The target is a DUF3558 domain-containing protein from Streptomyces, possibly a single domain of it: MTGCSGAAGSSRTGEIPVRDVKAARSDARELSSQLLDLLGLHGKVTENGPGVGVCEGRDSSKYFTIHHPWSVYKVPVPEMKQAMKGLKEQLPEHGWKLVGYGPDKSRSKSLTLRADSTAKQFSVTVKLWEESPSMLHATLGSTCFRAPEGQDVTGEY

The starting design is a 65-residue minibinder: MTEKEIEKIIKELEKMTPKEAYFTYVDYNKKIKDPKLKNLFHRLYMELVGKNWKKEDDFDFFFFQ

Folding the sequences together gives this model.
Amino acid sequence: MTGCSGAAGSSRTGEIPVRDVKAARSDARELSSQLLDLLGLHGKVTENGPGVGVCEGRDSSKYFTIHHPWSVYKVPVPEMKQAMKGLKEQLPEHGWKLVGYGPDKSRSKSLTLRADSTAKQFSVTVKLWEESPSMLHATLGSTCFRAPEGQDVTGEY
Amino acid sequence: MTEKEIEKIIKELEKMTPKEAYFTYVDYNKKIKDPKLKNLFHRLYMELVGKNWKKEDDFDFFFFQ
């Protein structure tokens, strides 16, 4: 019986994948672009790109996360609600596992979508903020990654 | 722009509502051209969000850390 494993490290919890920092940022950019395309909204989009964060409790010179908060705004709220319903329906076909959909616990009870991309090691929360100025706000975030030996993650970008 | 100036901006964000702070972050993020300063600003903003606003009723940022 050959002991071949088809997916290295895929079933082990707690193991921190090694990822090139620029490659991880590129993944975040691509995932956010995919999400924006699926939303299909024709409003203003914030222009900030993904950034590098820390892994709590770990050496910040070697361990990092990627975060990408962005928004679509200047879109009527009914269209944003419809876009969120569409996103919910489409995400499973695009490599996402839907983990939550419904009002959050805030006083505003904002419609919130949460999804995980296990293959990419990212999650997203998409939240509809109806109060003026209204916006559809996405926060994409990765699990903790470890930079390759010799790569410095501090102060880059 | 300097690291001290970025730290001052972050302290001003702490005094704002989360939505005001977010749009202010977006505006400054566009203005900062030095990649190292831009990254520092982003890291401090995300720390602010995680530290000060994860308990806020109206602004529930998840933290994937």

The site is a surface of strands bordered by loops. The binder's second helix lies against target Ser71, Trp129 and Met135, its third helix meets target Val52, His67 and Tyr157, and its phenylalanine-rich tail reaches target Ser123 and Thr139. All structures and outcomes here come from computed predictions, with no affinity measured. Each mutant is made from the running best, initially the starting design.

## Mutant 1

What does F23G+D57E+F62W do? It comes out far behind in the prediction, with no reliable placement on the target. Binder Phe23 had rested on target Tyr73 and Met135, and binder Phe62 on target Gly141, while binder Asp57 made only glancing contact. Glycine removes a hydrophobic ring and tends to loosen helices, and tryptophan needs extra room, so either could be responsible.

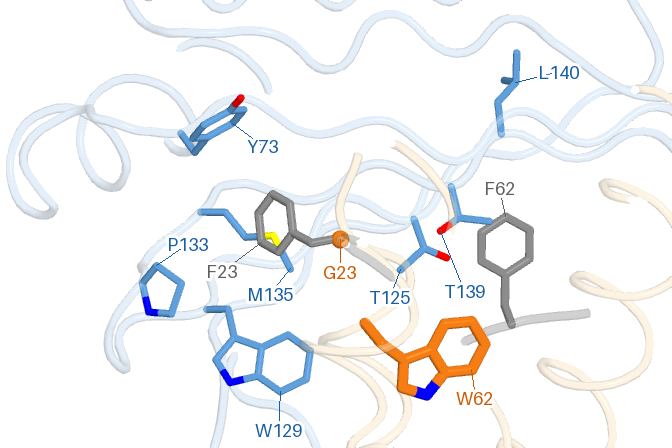
F62W and F23G are laid onto the earlier pose near target Tyr73, Met135 and Thr139, with old side chains gray, new ones orange and target residues blue. Each close-up shows one of several predicted models, with close polar atoms joined by dashes; the text goes by what most predictions agree on, which may be fewer bonds.

## Mutant 2

How does K19L+V26M+H42N fare? It ranks far lower, and its position on the target is uncertain. Binder Lys19 had lain against target Trp129, Pro133 and Met135 while hydrogen bonding to the backbone of target Glu131 and Pro133, which a leucine side chain cannot do. Binder Val26 had covered target Thr46, and binder His42 target Gly51, Val52 and His67. With all these patches altered together, the cause cannot be singled out.

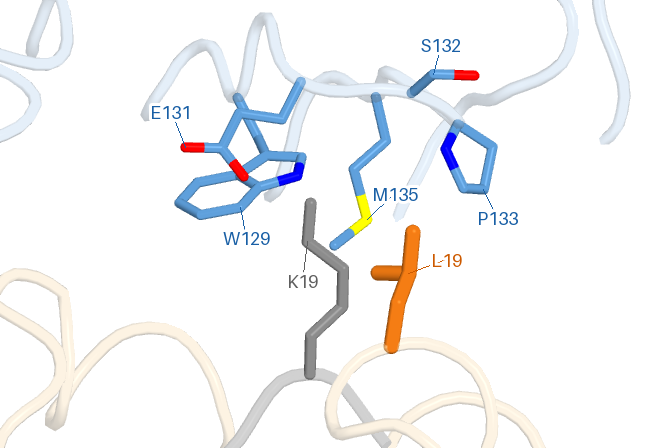
K19L is shown beside target Trp129, Glu131, Pro133 and Met135.

## Mutant 3

What about R43K+D60E, which keeps both charges? This is a poorer predicted binder. Binder Arg43, in the third helix, had brushed target Val52, Gly53, Val54, Ser60 and Thr154, whereas lysine settles on Val54. In the tail, the new Glu60 grazes target Lys127, where aspartate had no lasting partner. Arginine's broad, flat tip may offer something beyond charge, though the contacts do not clearly explain the drop.

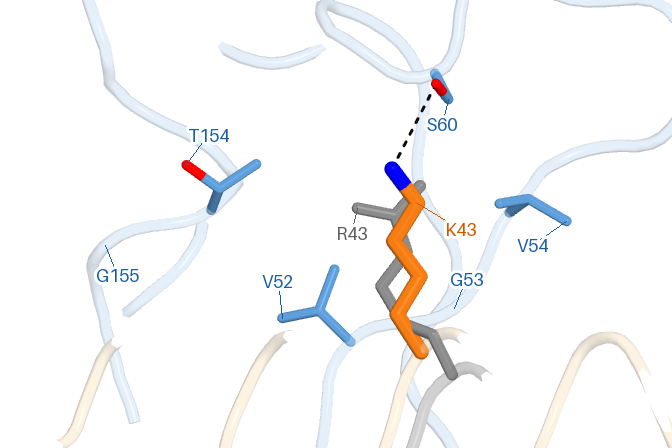
R43K is shown near target Val52, Gly53, Val54 and Thr154.

## Mutant 4

Where does Y25F+R43A land? Far behind the running best in the prediction. Binder position 25 skims target Asn48 and Pro69 with or without its hydroxyl. Binder Ala43 keeps only a faint touch on target Val52, and neighboring binder His42 loses its contact with target His67. Shortening the arginine may unsettle this stretch of helix, but the missing hydroxyl could also matter.

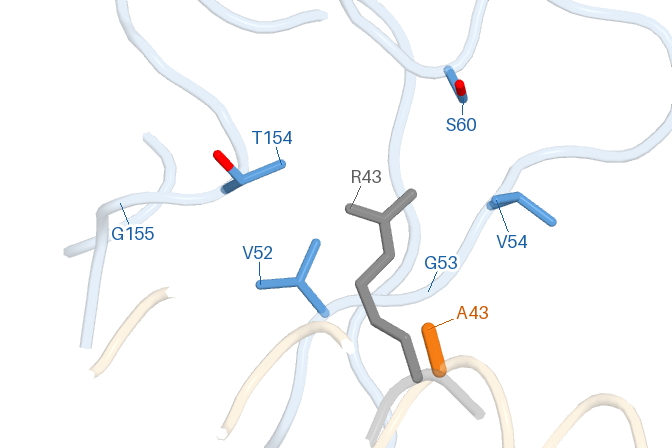
R43A is shown near target Val52, Val54, Ser60 and Thr154.

## Mutant 5

Is P35A+R43M predicted to bind better or worse? Far worse, and no dependable bound arrangement emerges. Binder Pro35, early in the third helix, had leaned on target Tyr157. Methionine keeps much of the reach of binder Arg43 but lacks its charge and hydrogen-bond donors. Length alone may therefore be insufficient, although the proline edit clouds that inference.

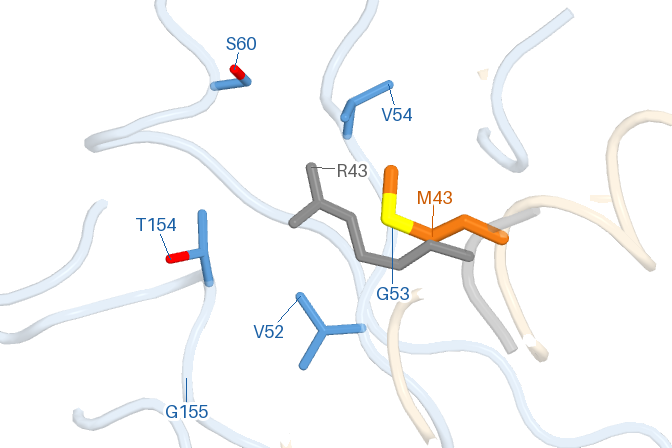
R43M is shown beside target Val52, Val54 and Thr154.

## Mutant 6

What follows from R43Q+F62T+F64L? The mutant ranks far lower. Binder Gln43 hydrogen bonds to the backbone of target Val52, but binder Thr62 gives up target Gly141, and binder Leu64 retains only target Ser123 from the broader patch its ring had covered. The binder shifts, losing contacts with target Met135, Asn48 and Gly155. New hydrogen bonding apparently cannot make up for the lost packing.

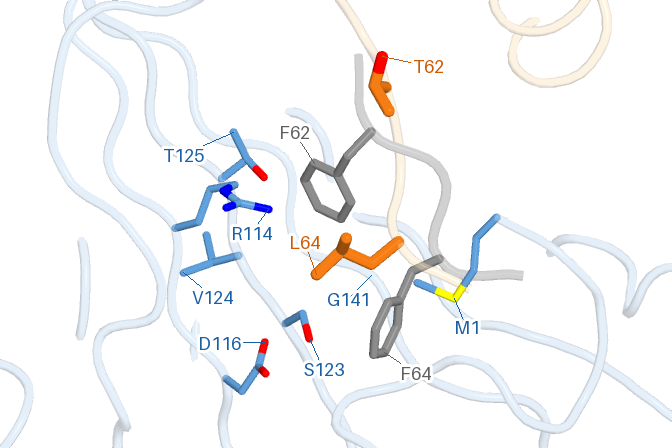
F64L and F62T are shown near target Arg114, Asp116, Ser123 and Gly141.

## Mutant 7

How does P35K+D57T compare? It comes out about level in the prediction, so the starting design remains the running best. Binder Lys35 only grazes target Tyr157, and binder Thr57 drops the aspartate's faint contact with target Ser106 and Arg107. As the binder shifts, its Tyr22 trades hydrogen bonding with target Ser71 for target Thr46. Neither replaced residue seems essential in this pairing.

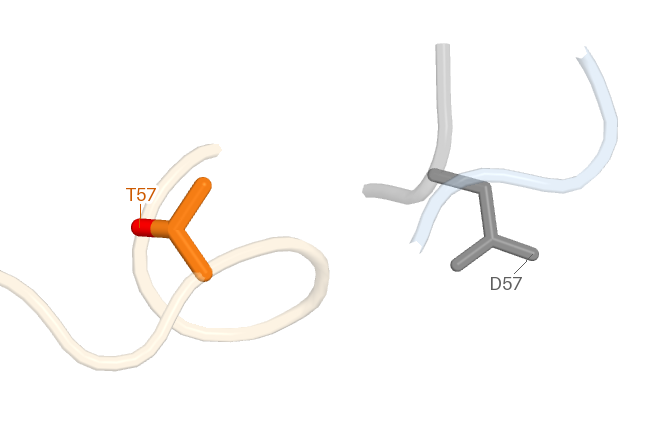
D57T is shown with the old binder laid onto the new pose and no target residue close enough to draw.

## Mutant 8

What happens with Y22F+N39A+D57T? It comes out ahead in the prediction, and all three edits pass into the running best. Binder Phe22 gives up the tyrosine's hydrogen bonds to target Ser71 and nestles among target Thr46, Pro69, Trp70, Ser71 and His137, a patch that may suit a wholly nonpolar ring. Binder Ala39 meets target Gly155 where asparagine met Tyr157, and binder Thr57 brushes target Lys105. Since D57T also appears in the level mutant 7, the other two edits are likelier contributors, but neither is isolated.

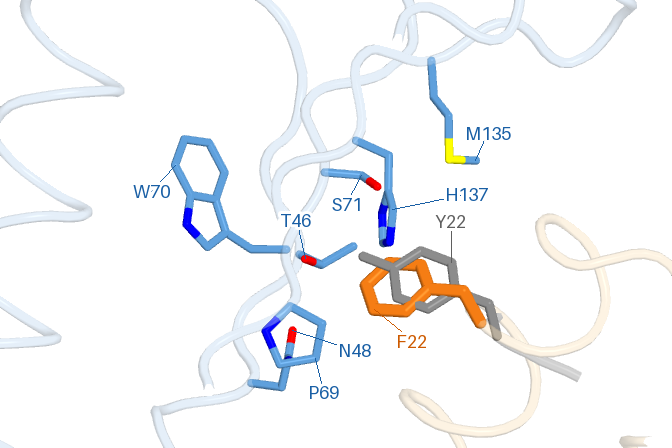
Y22F is shown among target Thr46, Pro69, Trp70, Ser71 and His137.

## Mutant 9

Does K19R+D58N move the ranking? Yes, it ranks far lower. Binder Arg19 stays on target Trp129 and forms a salt bridge with target Glu131, but loses the lysine's backbone hydrogen bonds and its packing against target Pro133 and Met135. Neutral binder Asn58 also forfeits the aspartate's salt bridge with target Lys105, and the binder moves. Either loss could outweigh the new charge pair.

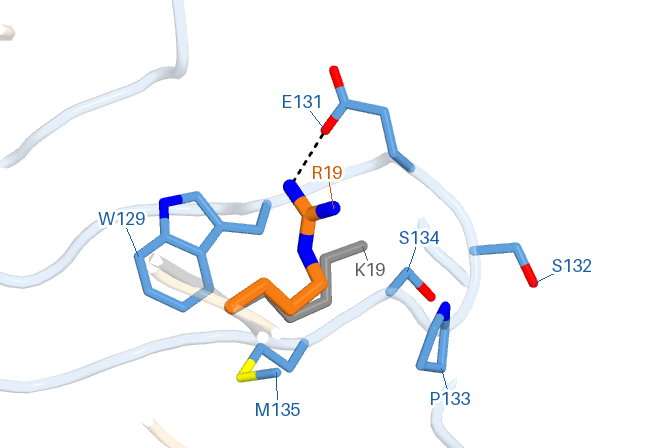
K19R is shown beside target Trp129, Glu131, Pro133 and Met135.

## Mutant 10

What comes of K38F+R43N+F62R? It is a far poorer predicted binder and cannot be placed with confidence. In the running best, binder Lys38 lies on target Tyr157, binder Arg43 lies on target Val54, and binder Phe62 skims target Ser123. The mutant strips two long, positive side chains from the third helix and puts a charge in the tail, and any of these changes might disturb the fit.

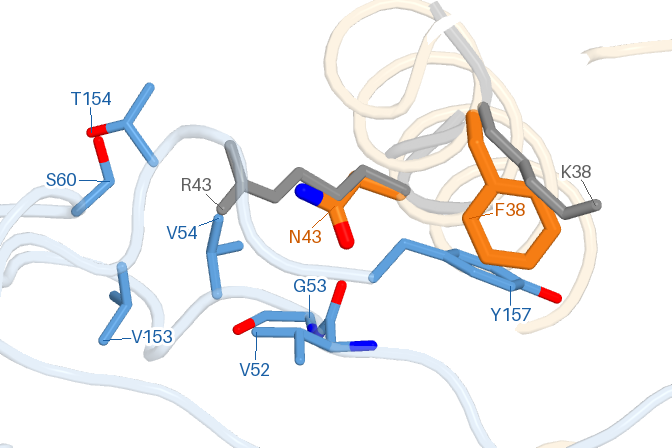
R43N and K38F are laid onto the earlier pose near target Val52, Val54 and Tyr157.

## Mutant 11

And R43H+E56Y+T57D? The prediction puts it far behind, without a trustworthy bound structure. Binder Glu56 had touched target Ser106 and formed a salt bridge with target Lys127, despite sitting near the like-charged target Asp104. Tyrosine would remove the attraction along with the repulsion, and histidine may not reach target Val54 as binder Arg43 did. T57D restores the starting residue at a position of little contact.

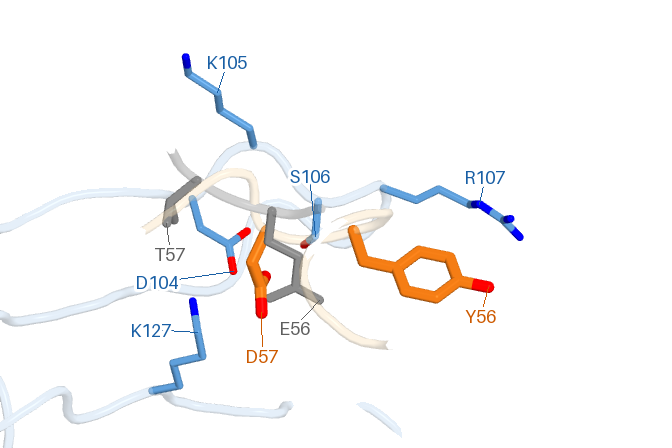
E56Y and T57D are shown near target Asp104, Lys105, Ser106 and Lys127.

## Mutant 12

Which way does N29L+H42F go? It is predicted to bind better, and both edits are carried forward. Binder Phe42 keeps the histidine's contacts with target Gly51, Val52 and His67 and adds target Tyr157, plausibly because a larger, nonpolar ring fills this space better. Binder Leu29 surrenders the asparagine's hydrogen bond to that tyrosine and just grazes target Asn48. The binder also shifts, pairing its Asp58 with target Arg114, so the gain may have several sources.

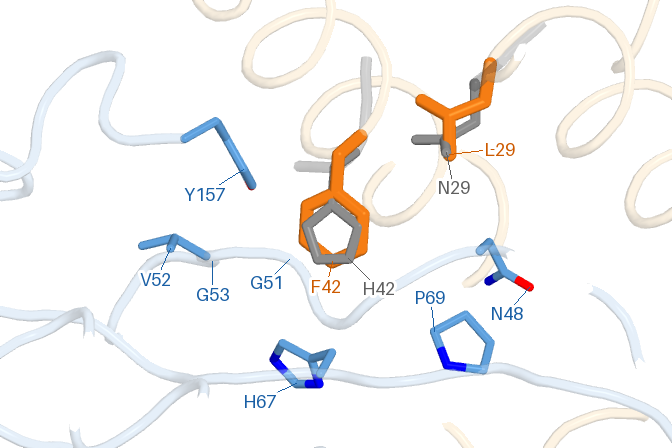
H42F and N29L are shown with target Asn48, Val52, His67 and Tyr157.

## Mutant 13

How does the tail respond to F61L+F63S? The mutant ranks lower. Binder Phe61 had pressed against target Arg114 and Ser123, while leucine only skims target His67, Thr139 and Ser142. Binder Phe63 had no steady partner, and serine merely brushes target Ser123. The salt bridge from binder Asp58 to target Arg114 also disappears, suggesting that a looser fit around that arginine contributes.

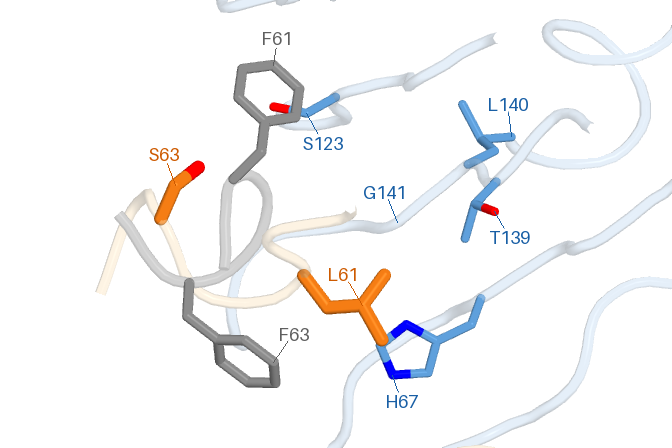
F61L and F63S are shown near target His67, Ser123 and Thr139, with the old binder laid onto the new pose.

## Mutant 14

What is the effect of P18S+D60P? It ranks higher and becomes the running best. Binder Ser18 sits against target Trp129, which proline had only brushed. Where binder Asp60 had no lasting contact, the backbone of Pro60 accepts a hydrogen bond from target Arg114, perhaps because proline stiffens the tail in a suitable shape. In the shifted complex, binder Arg43 hydrogen bonds to the backbone of target Val153 and Glu156. Either edit could drive this rearrangement.

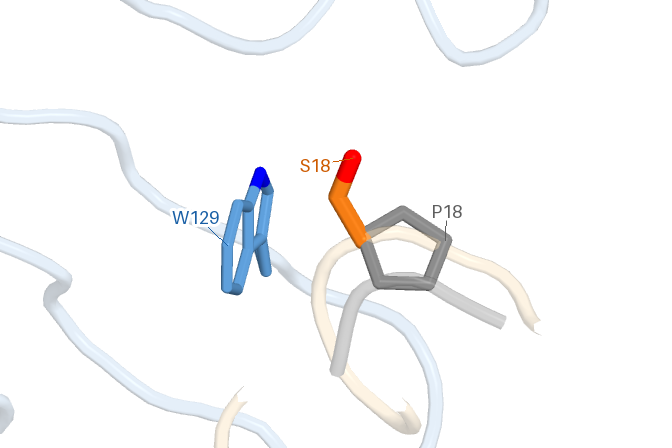
P18S is shown beside target Trp129.

## Mutant 15

Where does K19M+F63N stand? It comes out behind in the prediction. Binder Met19 preserves the packing against target Trp129, Pro133 and Met135 but cannot donate the lysine's hydrogen bonds. Binder Asn63 loses a light touch on target Arg114, and as the binder shifts, its Arg43 lets go of target Glu156. Position 19 seems to need lysine's amino group as well as its carbon chain, though F63N may share the blame.

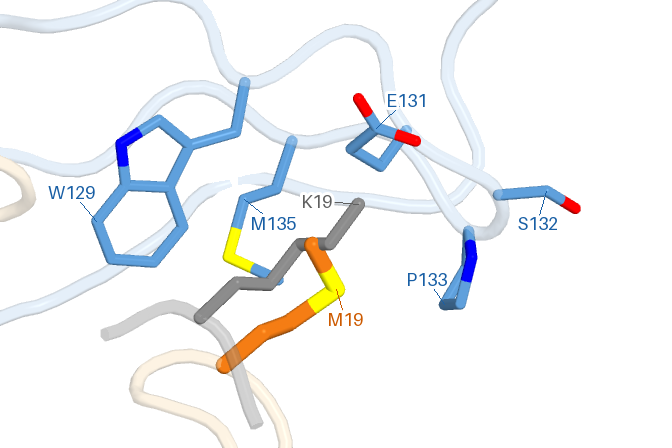
K19M is shown beside target Trp129, Glu131, Pro133 and Met135.

## Mutant 16

What does K8E+F62L change? The ranking stays about the same, and neither edit is kept. Binder position 8, in the first helix, has no steady target contact with either charge. Binder Leu62 rests on target Ser123 and Gly141, whereas phenylalanine had only grazed target His67. A smaller hydrophobic side chain thus appears acceptable here.

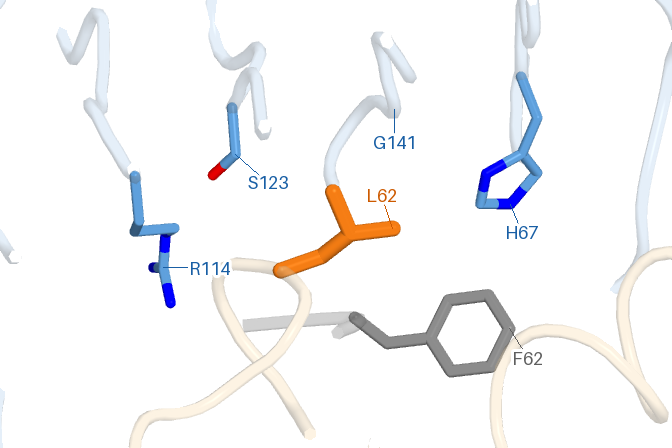
F62L is shown near target His67, Ser123 and Gly141, with the old binder laid onto the new pose.

## The overall best

Mutant 14 ranks far higher than the start and carries P18S+Y22F+N29L+N39A+H42F+D57T+D60P: MTEKEIEKIIKELEKMTSKEAFFTYVDYLKKIKDPKLKALFFRLYMELVGKNWKKETDFPFFFFQ

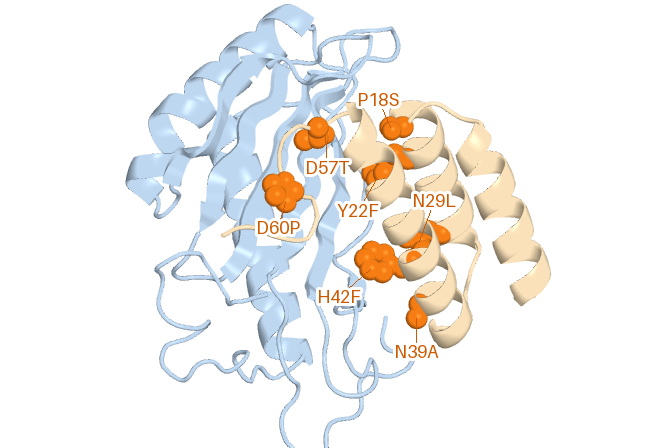
The whole final complex is shown with the target pale blue, the binder pale orange and side chains that differ from the start as orange spheres.

What does this target want from a binder? The final interface is confidently predicted, though every edit comes in company, so preferences at single positions remain inferences. On the binder's second helix, the predictions favor Lys19, lying along target Trp129 and bonding to the nearby loop backbone, with a small Ser18 beside it. They also favor nonpolar rings at binder positions 22 and 23, over target Pro69 and Trp70 and over target Tyr73 and Met135, respectively.

Around target Tyr157, the predictions favor a cluster of binder Leu29, Lys38, a small Ala39 and an aromatic Phe42. Next to it, binder Arg43 donates hydrogen bonds to the backbone of target Val52, Val153 and Glu156. In the binder's tail, the favored arrangement holds Phe59 and Pro60 against target Arg114 and Phe64 against target Asp116, Ser123 and Thr143.

The predictions argue most consistently against replacing binder Lys19 or Arg43, since every mutant that does so ranks lower, even when the charge is kept. Mutants that remove the binder's rings at positions 23, 42, 61 or 64 also fall behind. At binder position 62, leucine appears tolerated, while tryptophan, threonine and arginine occur only in far poorer predicted binders.